The starting design was a nanobody (VHH) of 114 residues, set against a MarR family transcriptional regulator from Comamonadaceae.

Target: MTNIESIQKLIPITENALKVRDWERSNLPIEQSALALDLFLVIAYNTIKSKPLTLKLLFHTIDFSEAGIRKHLKRLLADGWCSLEGAEHDKRLRLVVAQPKMLNALTNYSEILKDAFGNKAQTV

Starting nanobody: QVQLVETGGGLVQPGGSLRLSCTASGFISDDKAITWYRQAPGKQRELVAVILLGVGITNYTDSVRGRFTISRDNTKNMVYLQMNSLKPEDTAVYYCNVFLGSSWGQGTQVTVSS

Co-folded model of the target and the binder:
Amino acid sequence: MTNIESIQKLIPITENALKVRDWERSNLPIEQSALALDLFLVIAYNTIKSKPLTLKLLFHTIDFSEAGIRKHLKRLLADGWCSLEGAEHDKRLRLVVAQPKMLNALTNYSEILKDAFGNKAQTV
Amino acid sequence: QVQLVETGGGLVQPGGSLRLSCTASGFISDDKAITWYRQAPGKQRELVAVILLGVGITNYTDSVRGRFTISRDNTKNMVYLQMNSLKPEDTAVYYCNVFLGSSWGQGTQVTVSS
Repeated sequence: MTNIESIQKLIPITENALKVRDWERSNLPIEQSALALDLFLVIAYNTIKSKPLTLKLLFHTIDFSEAGIRKHLKRLLADGWCSLEGAEHDKRLRLVVAQPKMLNALTNYSEILKDAFGNKAQTV
Repeated sequence: QVQLVETGGGLVQPGGSLRLSCTASGFISDDKAITWYRQAPGKQRELVAVILLGVGITNYTDSVRGRFTISRDNTKNMVYLQMNSLKPEDTAVYYCNVFLGSSWGQGTQVTVSS
């Protein structure tokens, strides 16, 4: 494969990556923040695995400042994207749980990602 | 691979109730979230309720909160959606699935009409 042909194959992949970024900005509660995207994904992922994180573990899982995490988490809570829930057997535990609004957004996001990169494990 | 089958739909008057059942062909492990979705003609499928099997936490979209209740049976192979105070806008085909599951059942039709 020549260098020109290899570069030309990057065009459709890169265009799809840009479309994914546009979709994220318009449809996810991320305010153009990498922190907010990580926070969204971590909360949603752990919810769908039925192992939602405590606040303490959330702060340890996301590689950003606690102040930044708190700012975005407060907004997500206030806007109904997630909630703080007590566990059935220990209501003192405050678990960060994605609300249906966030899970719907994750479902749509997975479809956008499949459309953009549909052969699995292809990354930009 | 676990198959999920929806039953319990029907025709009901506004203000009425229905109980939908989601029956699994086998065991569903506690690391799963089970969801109910609905899709009205010409509209996108929307998530209405979720249960986190591992911790027993339930959540609902705003349009059904206080009216719908998702629960599981003690055998852990059935999940229910109790729908109370039904409204015409609840008319849809209802589906249950493992969250982000790859296959959909045929669903069960719920029609709320005078």

Numbering is sequential along each chain, without an antibody scheme, and all substitutions are in the nanobody. Every structure and effect on binding described here was computed, and none was measured.

The nanobody lay across a loop of the target (S50 to P52) and the neighbouring helices and strands. In CDR1, D31 formed a salt bridge with target K49, and the K32 backbone hydrogen-bonded to target S50. CDR2 ran from the target's loop to its strand residues E85 and V97. Framework L47, together with V50, F99 and L100, covered a largely nonpolar helical patch that included target I48 and L103, while N59 and framework R65 hydrogen-bonded to target Q99.

Mutant 1 combined D31L, V50S and G54D. D31 had paired with target K49, V50 had rested on target L103, and G54 had grazed target S50. The substitutions pushed predicted binding downward, and the complex could not be modelled with confidence. Losing both a charge pair and a nonpolar contact may have been responsible.

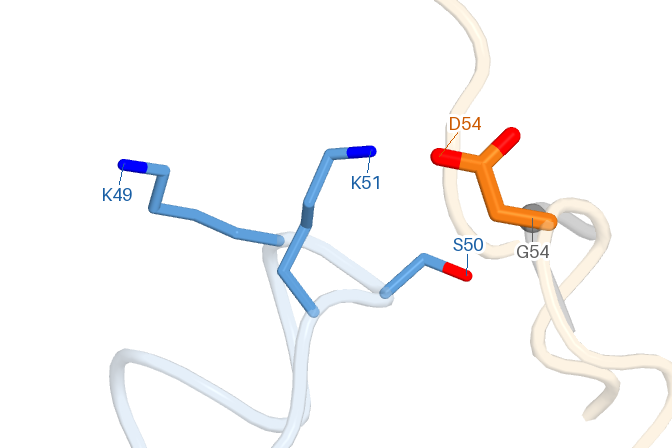
G54D near target K49, S50 and K51, with the old side chain in gray, the new one in orange and target residues in blue. Each close-up shows one of several predicted models, with close polar atoms joined by dashes; some don't hold up in repeat predictions, and the text doesn't count them.

Mutant 2 carried G54A, V55I and G56S. The glycines had lightly touched target S50 and E88, respectively, and V55 had leaned on target P52. Against the best design so far, still the starting one, it was predicted to lose on binding. Its placement was uncertain, and the earlier contacts offered no clear explanation.

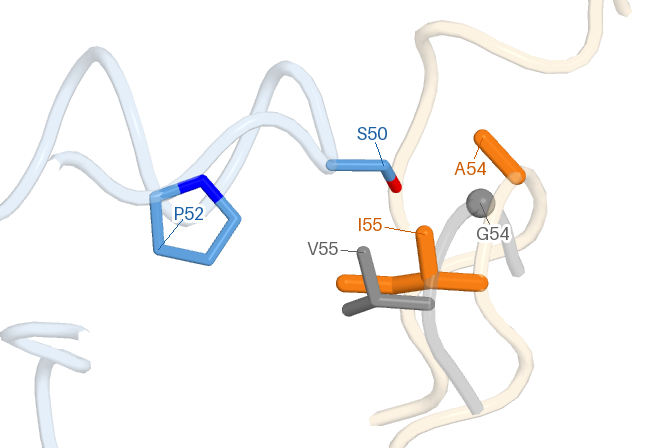
V55I and G54A beside target S50 and P52.

Mutant 3 paired D31W with N59H, replacing the partner of target K49 and an asparagine that hydrogen-bonded to target Q99 and lay against target P100. This was a large loss for predicted binding, with no reliable docking. Tryptophan cannot form a salt bridge, and histidine may have been poorly shaped for the hydrogen bond.

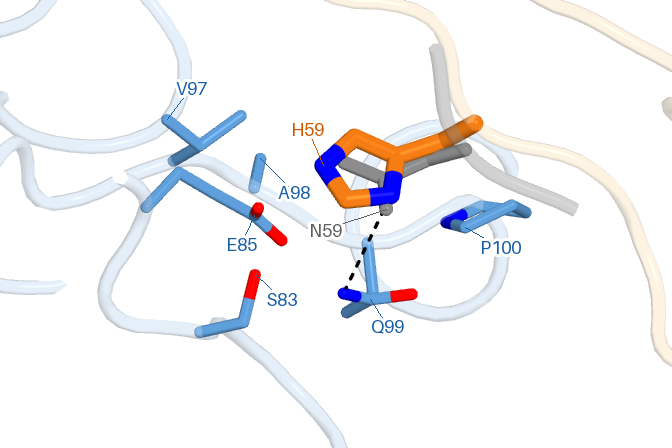
N59H among target E85, V97, Q99 and P100.

Mutant 4 introduced D30Y, L52K, I57T and L100G. D30 had skimmed target S50, L52 had nestled among target T47, S50 and P52, I57 had covered target E85 and V97, and L100 had met target T107. Computed binding was pushed sharply downward, and no dependable arrangement emerged. Making several nonpolar side chains charged, polar or absent probably removed too much packing.

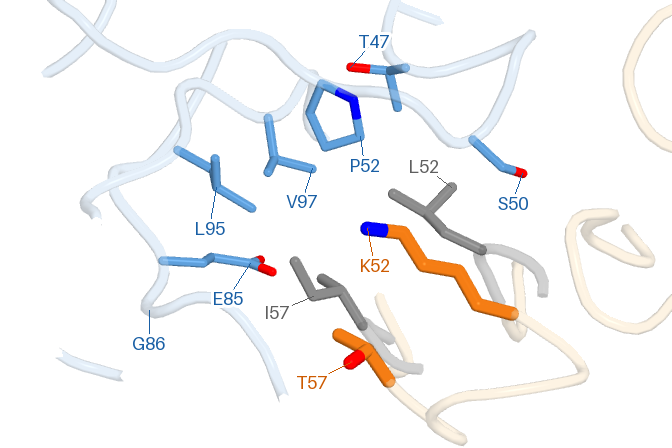
L52K and I57T with target T47, S50, P52, E85 and V97.

Mutant 5 comprised D31E, K32S, L100T and G101D. D31 had paired with target K49, the K32 backbone had bonded to target S50, and L100 had touched target T107, whereas G101 had no stable contact. Against the best design so far, it was predicted to win on binding, and it was carried forward. E31 now formed its salt bridge with target K51 and lay along that side chain, perhaps owing to glutamate's longer reach. S32 kept the backbone bond, while T100 and D101 made no lasting contact. Backbone hydrogen bonds also appeared from G54 to target S50 and from V55 to target E88. No single substitution could be credited.

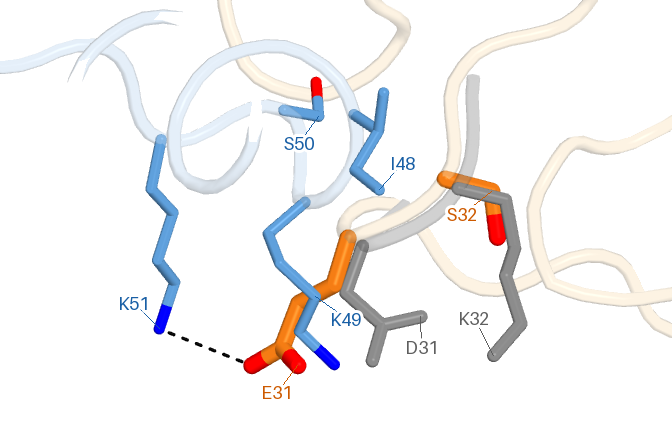
D31E and K32S alongside target I48, K49, S50 and K51.

Mutant 6 made L52I and G54P, where L52 had sat among target T47, S50 and P52 and the G54 backbone had bonded to target S50. The pair was a large loss for modelled binding and left the orientation unresolved. Proline lacks an amide hydrogen and restricts the backbone, while isoleucine branches closer to the main chain than leucine, so either could have disturbed CDR2.

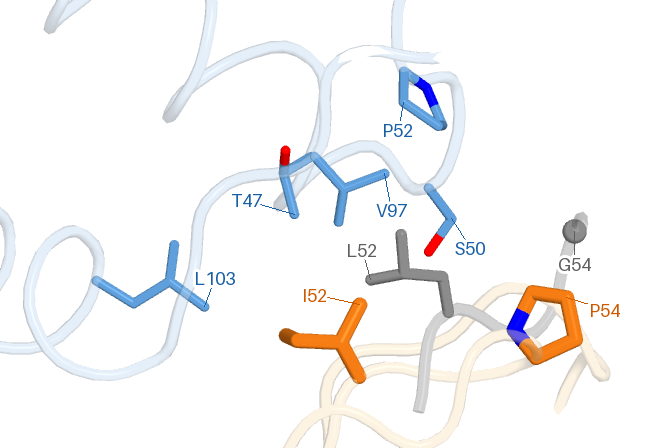
L52I and G54P near target T47, S50 and P52.

Mutant 7 joined E31D, N59H and F99I. E31 had paired with target K51, N59 had engaged target Q99 and P100, and F99 had covered target I48 and L103. These changes drove predicted binding far downward, with no trustworthy complex. Aspartate had been compatible with the starting interface, which made the new histidine or the lost aromatic ring the likelier cause.

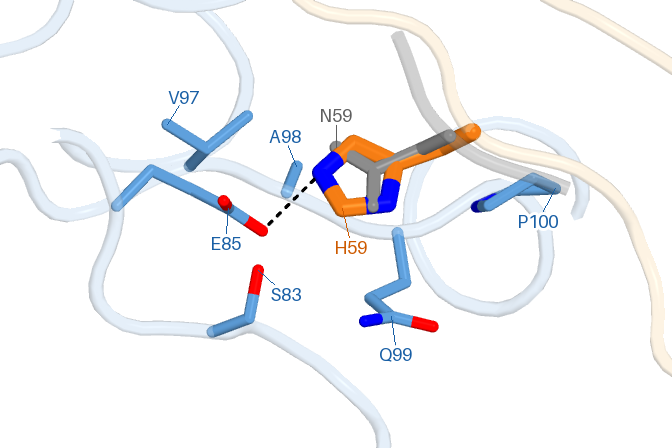
N59H facing target V97, A98, Q99 and P100.

Mutant 8 contained V50Q, G54D and F99Y. V50 had contacted target L103, F99 target I48 and L103, and the G54 backbone target S50. Against the best design so far, it was expected to lose heavily on binding, and it could not be placed reliably. An amide and a hydroxyl may both have suited the nonpolar patch poorly, although G54D could also have contributed.

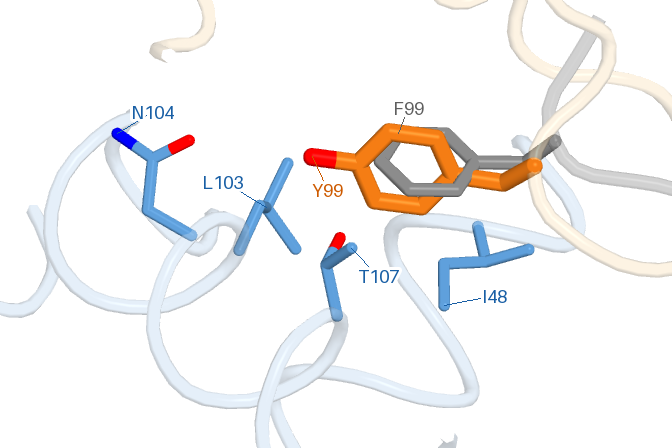
F99Y beside target I48, L103, N104 and T107.

Mutant 9 combined V50L, L52N and N59Q. The original residues had met target L103, the surface around target P52, and target Q99 and P100, respectively. The set was a large loss for computed binding and gave no convincing fit. Asparagine offered less nonpolar surface than leucine, and even the modest lengthening at 50 and 59 may have crowded the interface.

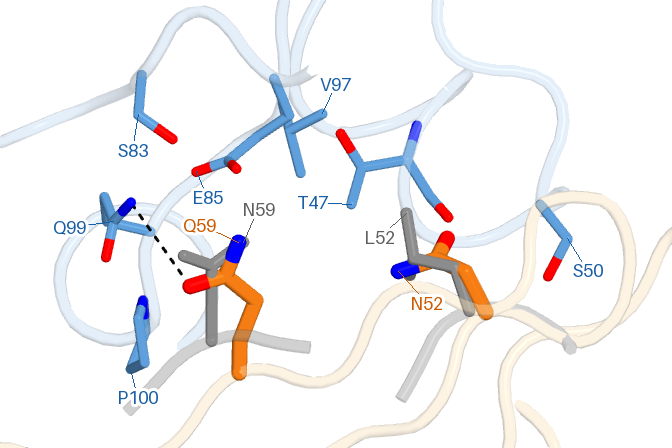
N59Q and L52N with target T47, S50, Q99 and P100.

Mutant 10 carried L53I and V55L. The L53 backbone had bonded to target S50, and V55 had touched target P52 and A87 while bonding, backbone to backbone, with target E88. The pair pushed predicted binding upward and was retained. L55 kept the contacts with target P52 and E88, and T61 came against target P100. However, I53 and G54 only brushed target S50, and V50 drew back from target L103, so the contacts did not readily explain the gain.

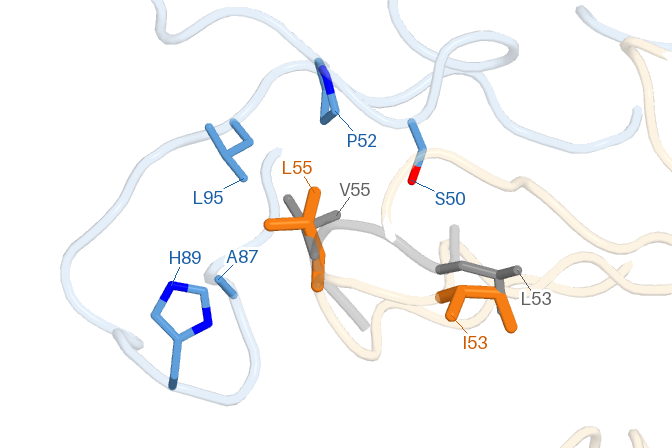
V55L and L53I near target S50, P52, A87 and L95.

Mutant 11 introduced S32G, L52W and N59K. The S32 backbone had bonded to target S50, L52 had touched target T47, S50 and P52, and N59 had engaged target Q99 and P100. Against the best design so far, it was predicted to lose on binding. W52 hydrogen-bonded to the backbone of target T47 and reached target V97, and K59 formed a hydrogen bond with target S83 and a salt bridge with target E85. These additions apparently failed to offset what disappeared, including the bond from position 59 to target Q99 and the salt bridge between E31 and target K51.

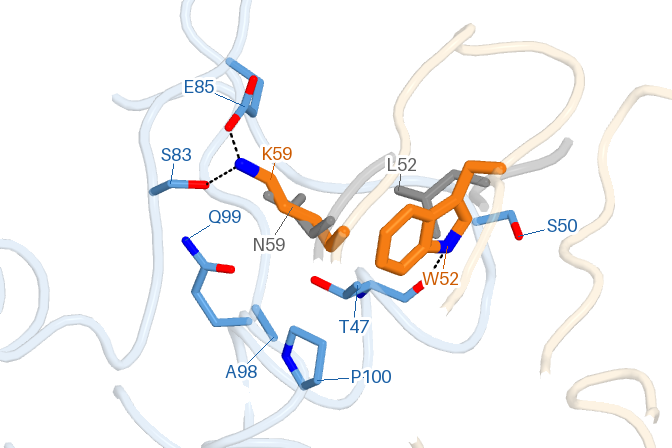
N59K and L52W with target T47, S50, S83, E85 and Q99.

Mutant 12 paired V50A with I57H. V50 had been only marginally in contact with target L103, but I57 had spread over target E85, G86, A87 and V97. This was a large loss for expected binding, without a settled binding mode. A polar ring may have been a poor replacement for isoleucine on that strand surface.

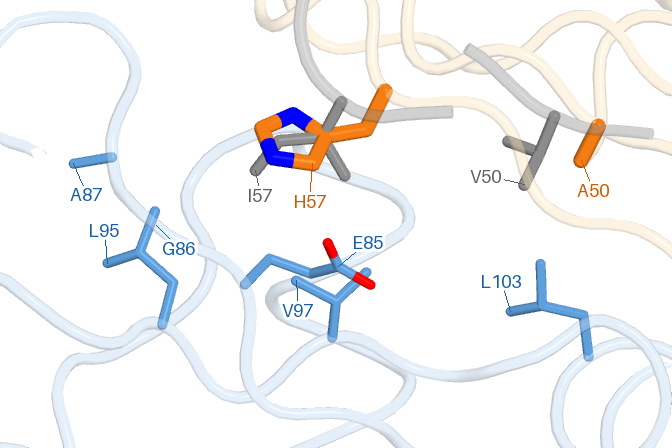
I57H and V50A with target E85, A87, V97 and L103.

Mutant 13 made L55M and F99H. L55 had rested on target P52 and bonded to the backbone of target E88, and F99 had covered target I48 and L103. Modelled binding was pushed steeply downward, and the docking became uncertain. Since methionine remained nonpolar, the smaller, more polar ring at 99 was the more plausible cause.

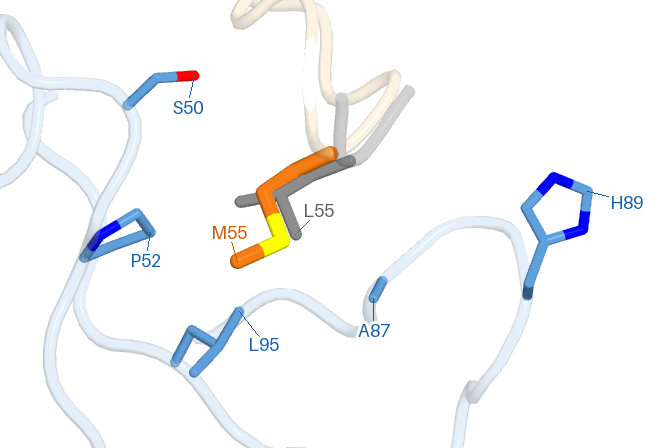
L55M near target P52, A87, H89 and L95.

Mutant 14 comprised L52T and G56H. L52 had lain among target T47, S50 and P52, and G56 had grazed target E88. Against the best design so far, it was predicted to lose badly on binding, with no credible placement. Threonine may have been too short to fill leucine's space, or histidine too bulky for position 56.

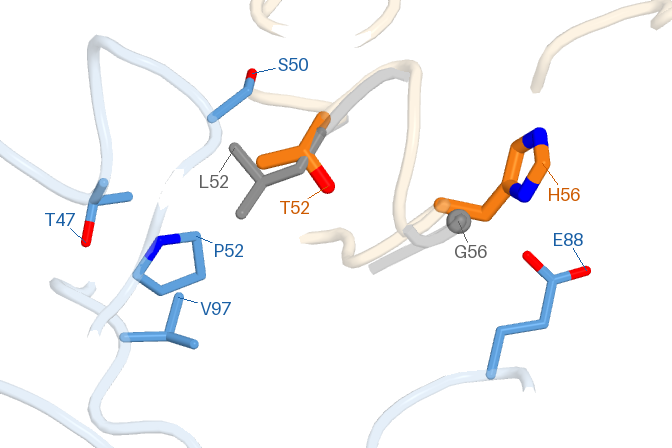
L52T and G56H with target T47, S50, P52 and E88.

Mutant 15 joined E31I, A33I, L55E and F99M. E31 had paired with target K51, A33 had skimmed target T47, I48 and S50, L55 had met target P52 and E88, and F99 had covered target I48 and L103. Together they were a large loss for predicted binding, and no reliable complex resulted. Possible causes included the missing acid, the missing aromatic ring and a new negative charge near target E88.

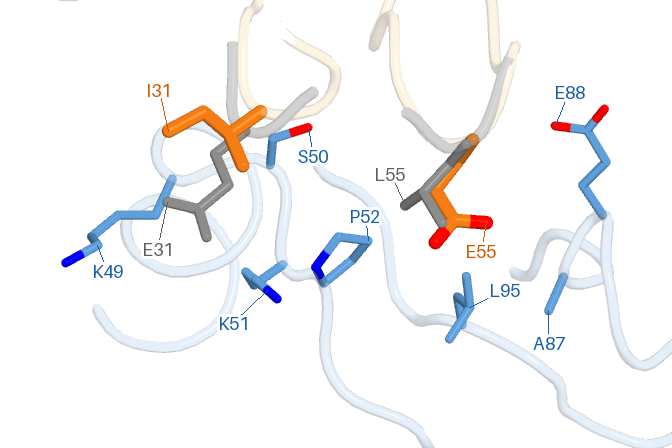
L55E and E31I with target K49, K51, P52 and E88.

Mutant 16 contained S32W, V50T and G56A. The S32 backbone had bonded to target S50, while V50 and G56 had brushed target L103 and E88, respectively. The substitutions moved computed binding essentially nowhere and were not kept. W32 preserved the bond, as suits a main-chain interaction. A56 settled against target E88, T50 made no stable contact, and E31 lay less closely along target K51, so small changes may have cancelled.

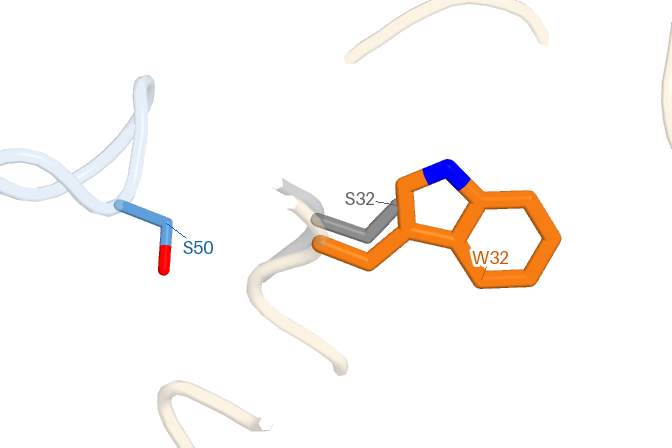
S32W next to target S50.

Mutant 17 combined S32K, L55V and T100L, each restoring a starting residue. S32 had bonded to target S50, L55 had engaged target P52 and E88, and T100 had lacked a stable partner. Against the best design so far, it was predicted to lose on binding. K32 kept its backbone bond and V50 returned to target L103, but L100 only skimmed the helices. V55 still touched target P52 yet lacked the bond to target E88, a loss that may have gone uncompensated.

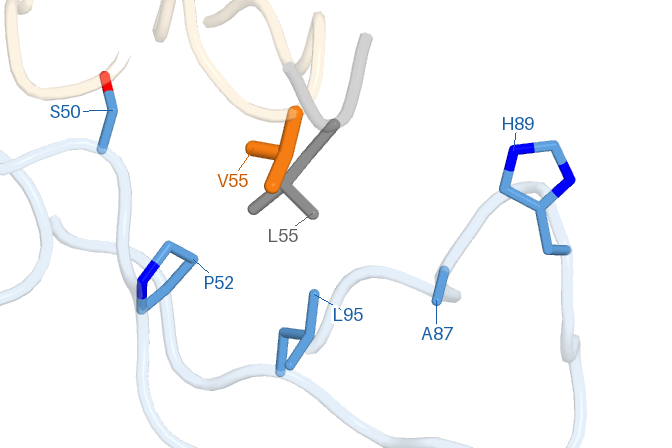
L55V near target S50, P52, A87 and L95.

Mutant 18 carried G54K, L55V and T100L. G54 had lightly touched target S50 and H89, L55 had engaged target P52 and E88, and T100 had no lasting contact. The set was a gain for predicted binding and became the best design so far. The backbones of K54 and V55 bonded to target S50, although S32 no longer did, and the A33 backbone bonded to that of target I48. E31 gained contact with target K49, V50 with target L103, and L100 with target L106 and T107. This closer fit seemingly outweighed the like charges of K54 and target K51. The contrast with mutant 17 pointed to K54, the retained S32, or both.

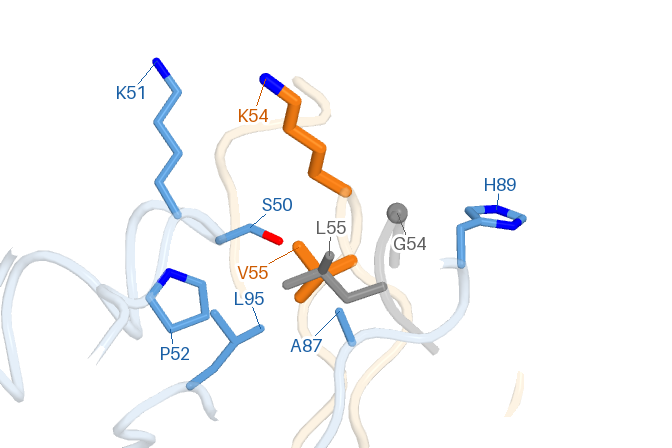
L55V and G54K with target S50, K51, P52 and H89.

Mutant 19 paired D30T with E31W. D30 had grazed target K49 and S50, and E31 had lain against target K49 and K51, forming a salt bridge with the latter. The pair pushed predicted binding far downward and left the complex poorly defined. Removing neighbouring acids beside these lysines probably cost electrostatic attraction.

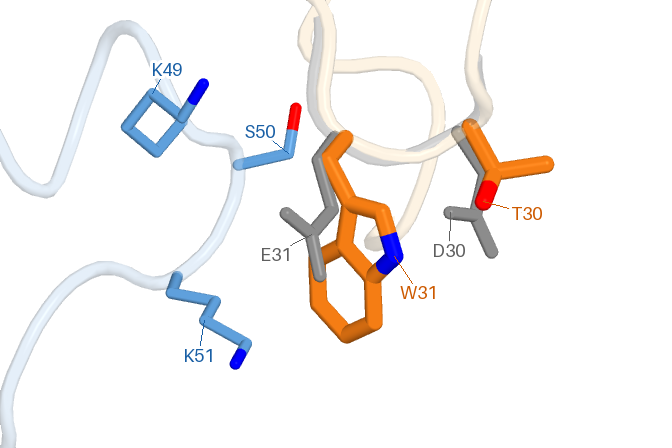
E31W and D30T beside target K49, S50 and K51.

Mutant 18 was therefore the best design overall, differing from the start by D31E, K32S, L53I, G54K and G101D. Its predicted binding was far better than the starting design's, and its interface was modelled with moderate confidence.

Final nanobody: QVQLVETGGGLVQPGGSLRLSCTASGFISDESAITWYRQAPGKQRELVAVILIKVGITNYTDSVRGRFTISRDNTKNMVYLQMNSLKPEDTAVYYCNVFLDSSWGQGTQVTVSS

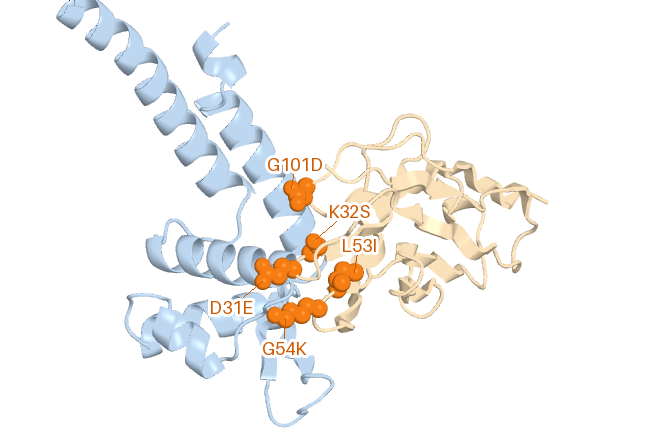
The whole final complex, with the target in pale blue, the nanobody in pale orange and side chains that differ from the start as orange spheres.

For this target, the predictions favored an acid, preferably glutamate, at nanobody position 31 beside target K49 and K51, and a CDR2 whose backbone at 53 to 55 could hydrogen-bond to target S50. They favored nonpolar side chains elsewhere: L52 against target T47 and S50, valine or leucine at 55 on target P52, I57 on the strands, and L47, V50, F99 and L100 over the helical patch, with N59 bonding to target Q99. Position 32 accepted very different side chains, and threonine was tolerated at 50 and 100. The changes to avoid were removing the acid at 31, placing aspartate or proline at 54, and replacing L52, I57, N59 or F99. Every mutant with one of these fared worse in the predictions, although each also carried other substitutions, so the individual effects remained inferences.